Side-chain replacements in a minibinder against a GmrSD domain

The starting design was a 67-residue helical minibinder, modelled with its first two helices lying against the GmrSD restriction endonucleases N-terminal domain-containing protein from Nostocaceae.

Target: MMTDDEINAKYESAQDRLIQEIDRIKLPALVEKIRSNPNYMVIDNESQSVGNWNNVKKSKLMESFIINFPVMPIVLYERSDHTHEVIDGKQRLKAIVDFYTNQLVLSGLEVKTELNGCTYATLPYHAKKVLNHRSLSLITIMPSEDASPEEIAKIIEIIAERLN

Starting design: SRQEWNKKLAKHLADLMERYIKKGNDQLFIKLNSFFKAIMKEVDKDDEEAKRIRERAAELYEEMLNQ

Predicted starting complex, target first:
Amino acid sequence: MMTDDEINAKYESAQDRLIQEIDRIKLPALVEKIRSNPNYMVIDNESQSVGNWNNVKKSKLMESFIINFPVMPIVLYERSDHTHEVIDGKQRLKAIVDFYTNQLVLSGLEVKTELNGCTYATLPYHAKKVLNHRSLSLITIMPSEDASPEEIAKIIEIIAERLN
Amino acid sequence: SRQEWNKKLAKHLADLMERYIKKGNDQLFIKLNSFFKAIMKEVDKDDEEAKRIRERAAELYEEMLNQ
């Protein structure tokens, strides 16, 4: 069993194997960045049958923003060319973009039931104002220069497990 | 090189994906596959080893769907 001094020595020169940056962005600005720069945040169009949200689940996410309920951060992987791949939160991003582009009609809301049937364009003024001042947290990760592939694969496994 | 580093990481991720198919954990597989895809976008598409790595991942994905 290691002594405290031996354990502490491991921390003296420890360097994180994963670099992360945390940002917050207001929803209208996020949507504008995604739409104006296709390399900013890649949301692939490949078919995934598992985990695709229906309109009710997408609607409840938009309700969560309006009522200021906690929304989990989006996790992004930053490539060396500075494009961002969505690792976690793809369906949340799709819901936000779909609503802001009037592709989603709110349905199945249980708290703000008066908003059922609305699109972004038809949202009452005050609900739209509230929504537009909400922010989403973005966590961008990348490997440090010193990390080995094996170390990063293990960290990725832990991240994947803990994110779901 | 960065190319080789990324290919090694992708191979480790594919090994993990295969493990989680055997455990029946489709959600973890899907998360790992998202990382795998992100890594492989930094790898030359014409690289012969990279082609085999992508083929393996595609076969694993089909296996996951057929469970």
């Amino acid at each position: 069993m290691m002594t405290d001094d031996e354990i502490n020595a491991k921390y003296e020169s420890a360097q994180d194997r994963l670099i992360q940056e945390i940002d917050r962005i207001k929803l209208p600005a996020l949507v504008e960045k995604i739409r104006s720069n296709p390399n900013y945040m890649v949301i692939d169009n490949e078919s995934q049958s598992v985990g695709n949200w229906n309109n009710v689940k997408k609607s409840k996410l938009m309700e969560s923003f309006i009522i200021n309920f906690p929304v989990m951060p989006i996790v992004l992987y930053e490539r060396s060319d500075h494009t961002h791949e969505v690792i976690d939160g793809k369906q949340r991003l799709k819901a936000i973009v779909d609503f802001y582009t009037n592709q989603l009609v709110l349905s199945g809301l249980e708290v703000k039931t008066e908003l059922n049937g609305c699109t972004y364009a038809t949202l009452p003024y005050h609900a739209k104002k509230v929504l537009n001042h909400r922010s989403l947290s973005l966590i961008t990760i990348m490997p440090s220069e010193d990390a080995s592939p094996e170390e990063i694969a293990k960290i990725i496994e832990i991240i994947a497990e803990r994110l779901n | 090189s960065r190319q080789e580093w990324n290919k090694k990481l992708a191979k480790h991720l594919a090994d993990l994906m295969e493990r989680y198919i055997k455990k029946g954990n489709d959600q973890l597989f899907i998360k790992l596959n998202s990382f795998f895809k992100a890594i492989m976008k930094e790898v030359d598409k014409d690289d012969e080893e990279a082609k085999r790595i992508r083929e393996r991942a595609a076969e694993l994905y089909e296996e996951m769907l057929n469970q």

The binder's first helix ran along the target helix bearing P149, A153 and E157. Its second reached from target A160 across to the strand residues Y77, R79, E85 and I87. All structures, and all judgments of whether binding rose, fell or held, came from computation rather than measurement. Each variant was compared with the parent sequence, meaning the best design up to that point.

1. Replacing L with H at position 16 left predicted binding essentially unchanged. The histidine lay against target A153 and E157 as the leucine had, suggesting that this site did not require an aliphatic side chain.

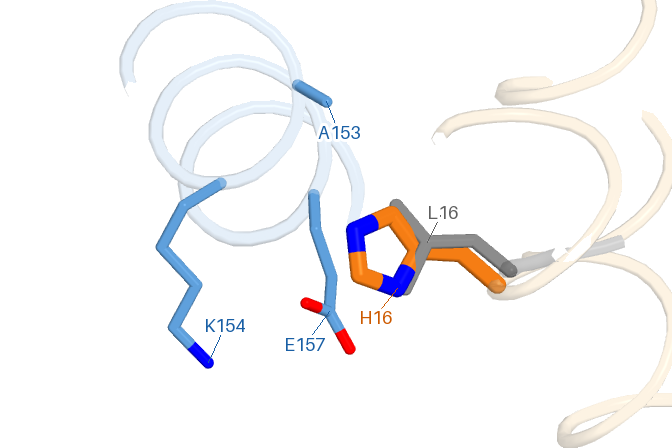
L to H at position 16 near target A153, K154 and E157, with the old side chain gray, the new one orange and target residues blue. Each close-up shows one of several predicted models, with close polar atoms joined by dashes; only those that persist from model to model count as bonds in the text.

2. The combination of W to T at position 5, L to R at 16 and F to Y at 35 was expected to reduce affinity. Binder W5 had spread across target P143, S148, P149 and I152 and hydrogen-bonded to the A147 backbone, whereas threonine only grazed P149. The tyrosine kept target I156 but lost Y77 and I87, and the binder shifted. These losses probably outweighed the arginine's new salt bridge to target E157.

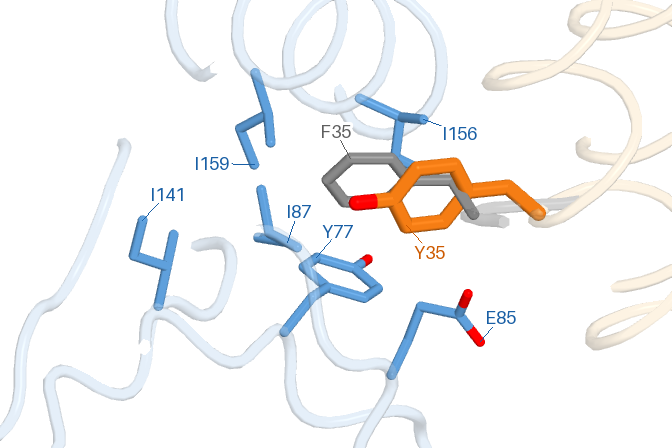
F to Y at position 35, with target Y77, I87, I141 and I156.

3. With K to Q at position 41, predicted binding stayed about level. The lysine had paired with target E85 while sitting close to the positive R79. Glutamine still rested on R79 but removed both the attraction and the repulsion, which may have cancelled out.

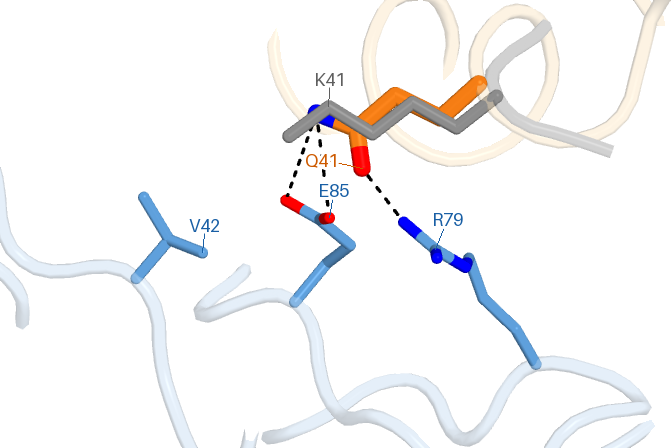
K to Q at position 41, beside target R79 and E85.

4. A variant with K to E at position 8, S to I at 34 and E to R at 42 came out behind in the prediction. Position 8 still touched target P149, and the isoleucine gained packing on target I87. However, binder E42 had leaned on target R79 and hydrogen-bonded to S80, and arginine exchanged this for a hydrogen bond to the E78 backbone. That exchange was a plausible cost, though it was not tested alone.

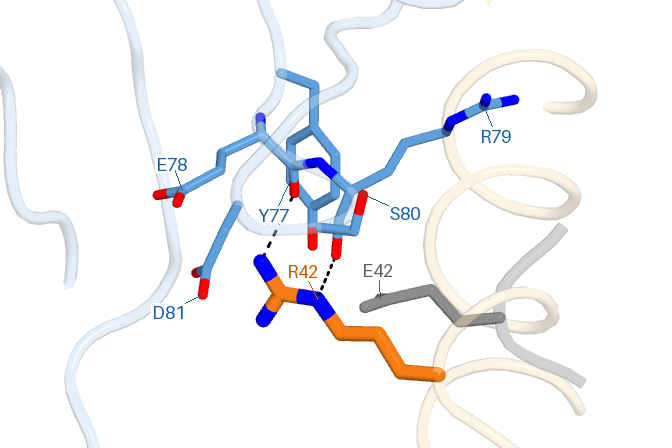
E to R at position 42, with target E78, R79 and S80.

5. Predicted binding was weaker after R to Q at position 2, W to M at 5 and F to P at 35. Binder R2 had only brushed the target, so the lost aromatic rings were likelier causes. Methionine retained just P149 of the tryptophan's target patch, and proline scarcely reached target I156. Proline also lacks the backbone NH that a helix needs for regular hydrogen bonding.

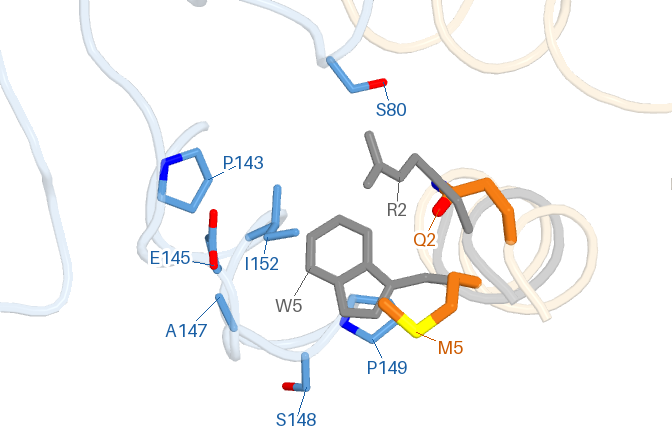
W to M at position 5 and R to Q at 2, with target S80, P143, P149 and I152.

6. L to I at position 9 made little difference to predicted affinity. Isoleucine kept target P149 and I152 but gave up A153. Binder W5 and L16 lost some packing while K31 and L32 gained some, so the change of branching appeared to redistribute contacts.

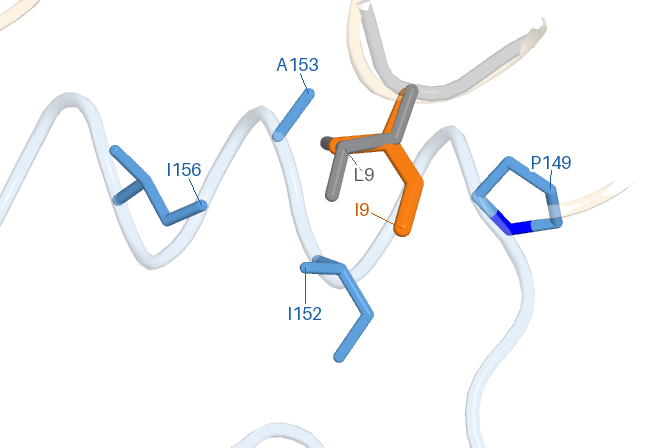
L to I at position 9, among target P149, I152 and A153.

7. E to P at position 42 gave a predicted loss. Proline hardly touched target R79 and made neither of the glutamate's hydrogen bonds to S80. Binder W5 and I39 also lost contacts, so strain on the helix may have mattered alongside the missing polar group.

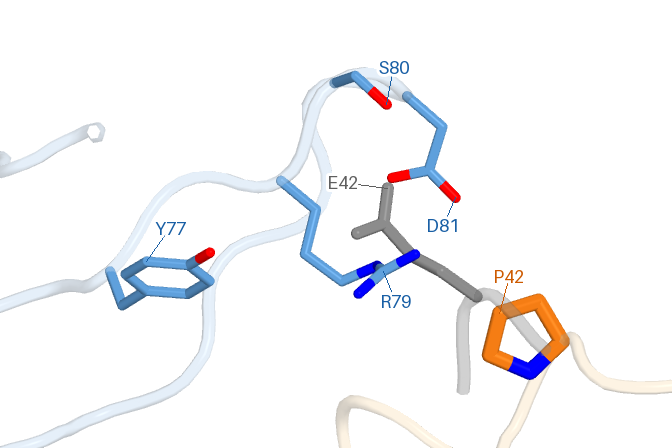
E to P at position 42, near target R79 and S80.

8. Together, R to M at position 19, A to R at 38 and E to V at 42 left predicted binding about the same. Position 19 stayed marginal. The valine lost the hydrogen bonds to target S80, while the new arginine lay on target V42 and E85, though near the like-charged R79. Its added packing may have compensated, and the glutamate was evidently dispensable in this setting.

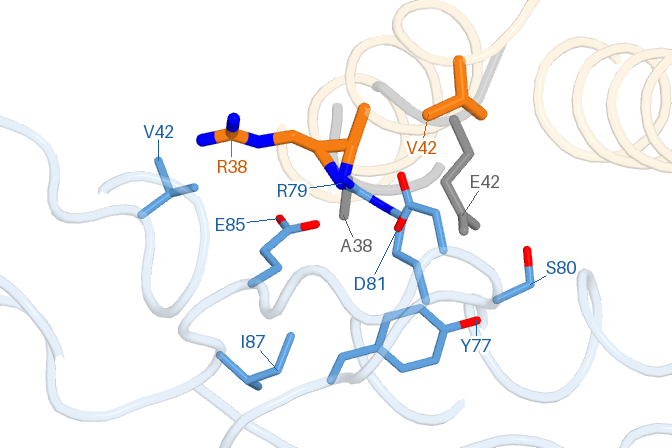
A to R at position 38 and E to V at 42, with target V42, R79, S80 and E85.

9. L to T at position 28 was expected to enhance affinity. Leucine had packed only on target A160. Threonine kept that contact, added E161 and hydrogen-bonded to N164, while binder Y20 gained a hydrogen bond to target E161. A small hydroxyl-bearing residue seemed better suited to this polar end of the target helix. The variant became the parent sequence.

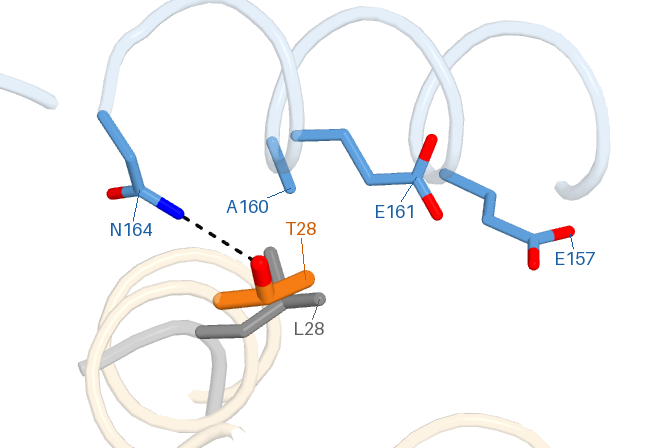
L to T at position 28, with target A160, E161 and N164.

10. Predicted binding was reduced by W to V at position 5, K to N at 37 and K to D at 41. Valine made only glancing contact with target P149, and asparagine dropped the salt bridge to target D44. The aspartate paired with target R79 but sat near E85, trading one charge conflict for another. The tryptophan's lost surface was again a likely contributor.

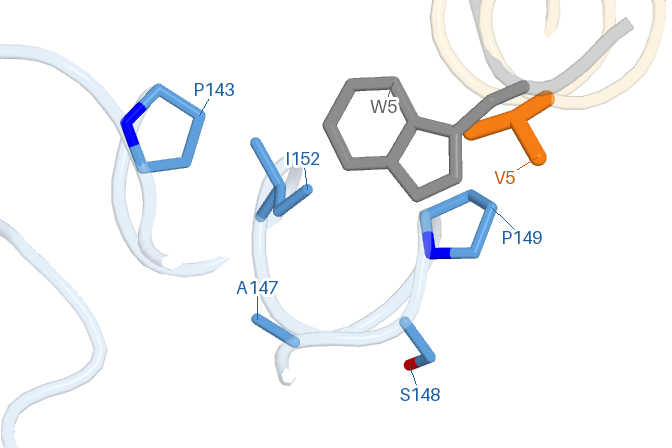
W to V at position 5, with target P143, A147, P149 and I152.

11. L to M at position 16 was roughly neutral in the prediction. Methionine covered target A153 and E157 much as leucine and histidine had, further evidence of a tolerant site.

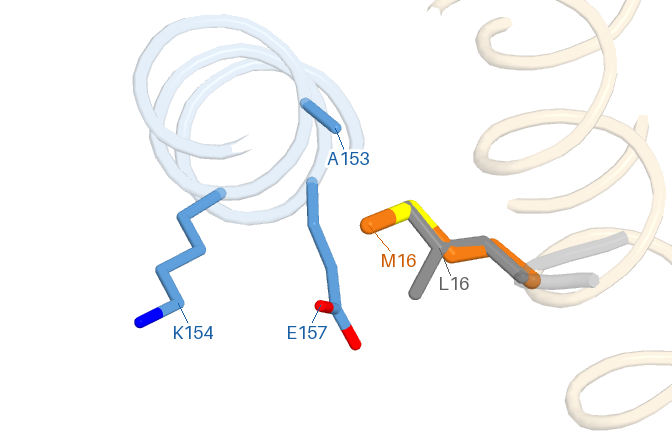
L to M at position 16, beside target A153 and E157.

12. Combining L to W at position 9, H to T at 12 and L to N at 16 produced a large predicted loss. The variant could not be placed reliably on the target, so its contacts were unknown. The original residues had all met the target helix around A153. Tryptophan may have been too bulky there, and the smaller polar residues may have covered it poorly.

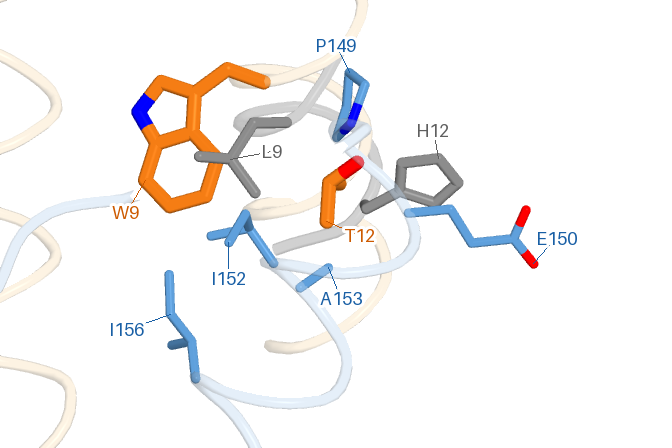
L to W at position 9 and H to T at 12, laid onto the earlier design's pose near target P149, I152 and A153.

13. The variant carrying T to N at position 28, L to F at 32 and F to W at 35 had weaker predicted binding. Asparagine kept the hydrogen bond to target N164 but lost E161. The phenylalanine at 32 added target E157, while the tryptophan lost I159. Binder K31 also lost its salt bridge to target D88. The larger rings may have disturbed the fit, but no single replacement could be blamed.

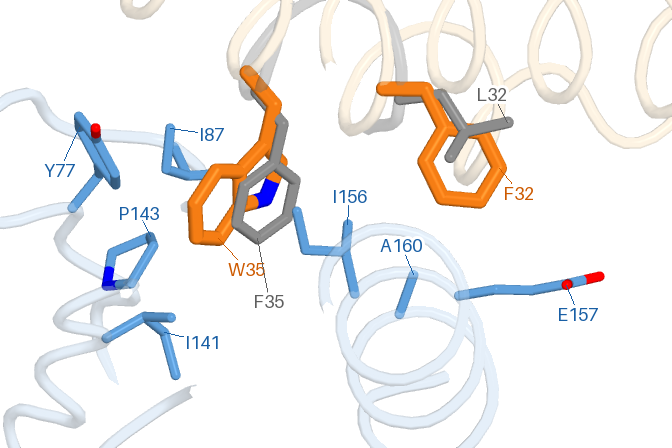
F to W at position 35 and L to F at 32, with target Y77, I87, I156 and A160.

14. K to R at position 37, A to G at 38 and K to G at 41 brought a predicted gain. Arginine kept the salt bridge to target D44 and added another to E46. The glycines made little contact, but removing the lysine ended its charge conflict with target R79, along with its pairing to E85. Binder R2 paired with target D81, while W5 lost part of its patch. Better charge matching or a closer approach may have helped. All three replacements were carried forward.

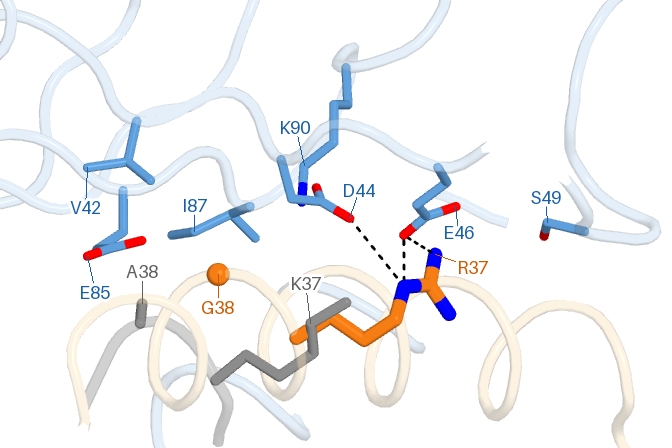
K to R at position 37 and A to G at 38, with target D44, E46 and E85.

15. With I to T at position 39, the design fell behind the parent sequence in the prediction. Isoleucine had packed against target E85, whereas threonine only skimmed R79, and binder R2 lost its salt bridge to target D81. The first helix regained some packing, but apparently too little to offset the smaller, more polar side chain.

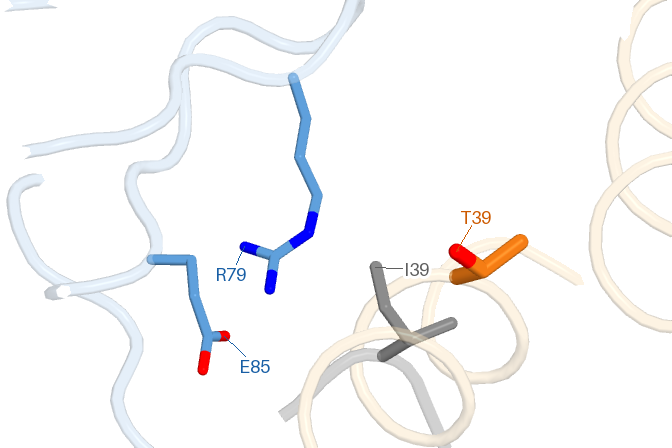
I to T at position 39, near target R79 and E85.

16. Predicted binding was improved by N to Y at position 6, H to L at 12 and Q to D at 27. The tyrosine packed on and hydrogen-bonded to target E145, replacing the asparagine's bond to R79. Leucine kept target P149 and E150 and added A153, a natural partner for a nonpolar side chain. Position 27 remained peripheral. As the pose shifted, binder R2 left target R79 and D81 to pair with E145, and W5 regained target P143. The gain belonged to the set, which was kept whole.

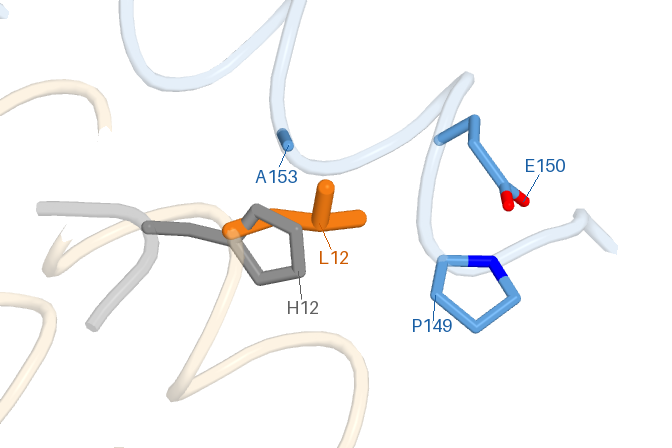
H to L at position 12, with target P149, E150 and A153.

That variant was the best overall, with a confidently modelled interface and predicted binding far stronger than at the start.

Final design: SRQEWYKKLAKLLADLMERYIKKGNDDTFIKLNSFFRGIMGEVDKDDEEAKRIRERAAELYEEMLNQ

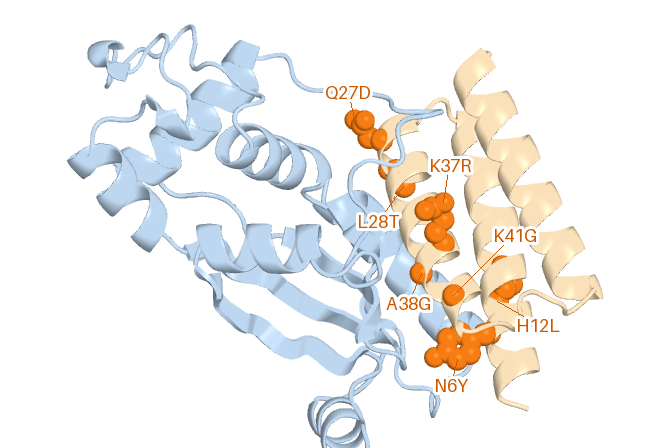
The final complex, with the target pale blue, the binder pale orange and side chains differing from the start as orange spheres.

For this target, the predictions favored a nonpolar core with well-matched polar edges. Binder W5 covered the target's P143 to I152 patch, leucines at 9, 12 and 13 lined its helix around A153, and F35 sat among target Y77, I87, I141, I156 and I159. Every variant replacing W5 or F35 fared worse, although each carried other replacements too. Binder position 16 accepted H or M, and position 9 accepted I.

At the edges, the clearest predicted gain from a single replacement was threonine at binder position 28, facing target E161 and N164. The favored design also placed R2 and Y6 at target E145, Y20 at E157 and E161, K31 at D88, and E42 at S80. Binder R37 ended up paired with target E85, and glycines occupied 38 and 41, with the G38 backbone hydrogen-bonded to target R79.

The predictions argued against proline at binder position 42 and threonine at 39. Less directly, they discouraged extra bulk at 9, 32 and 35, and gave no reason to keep a charge at 41, where either sign met a like charge on the target.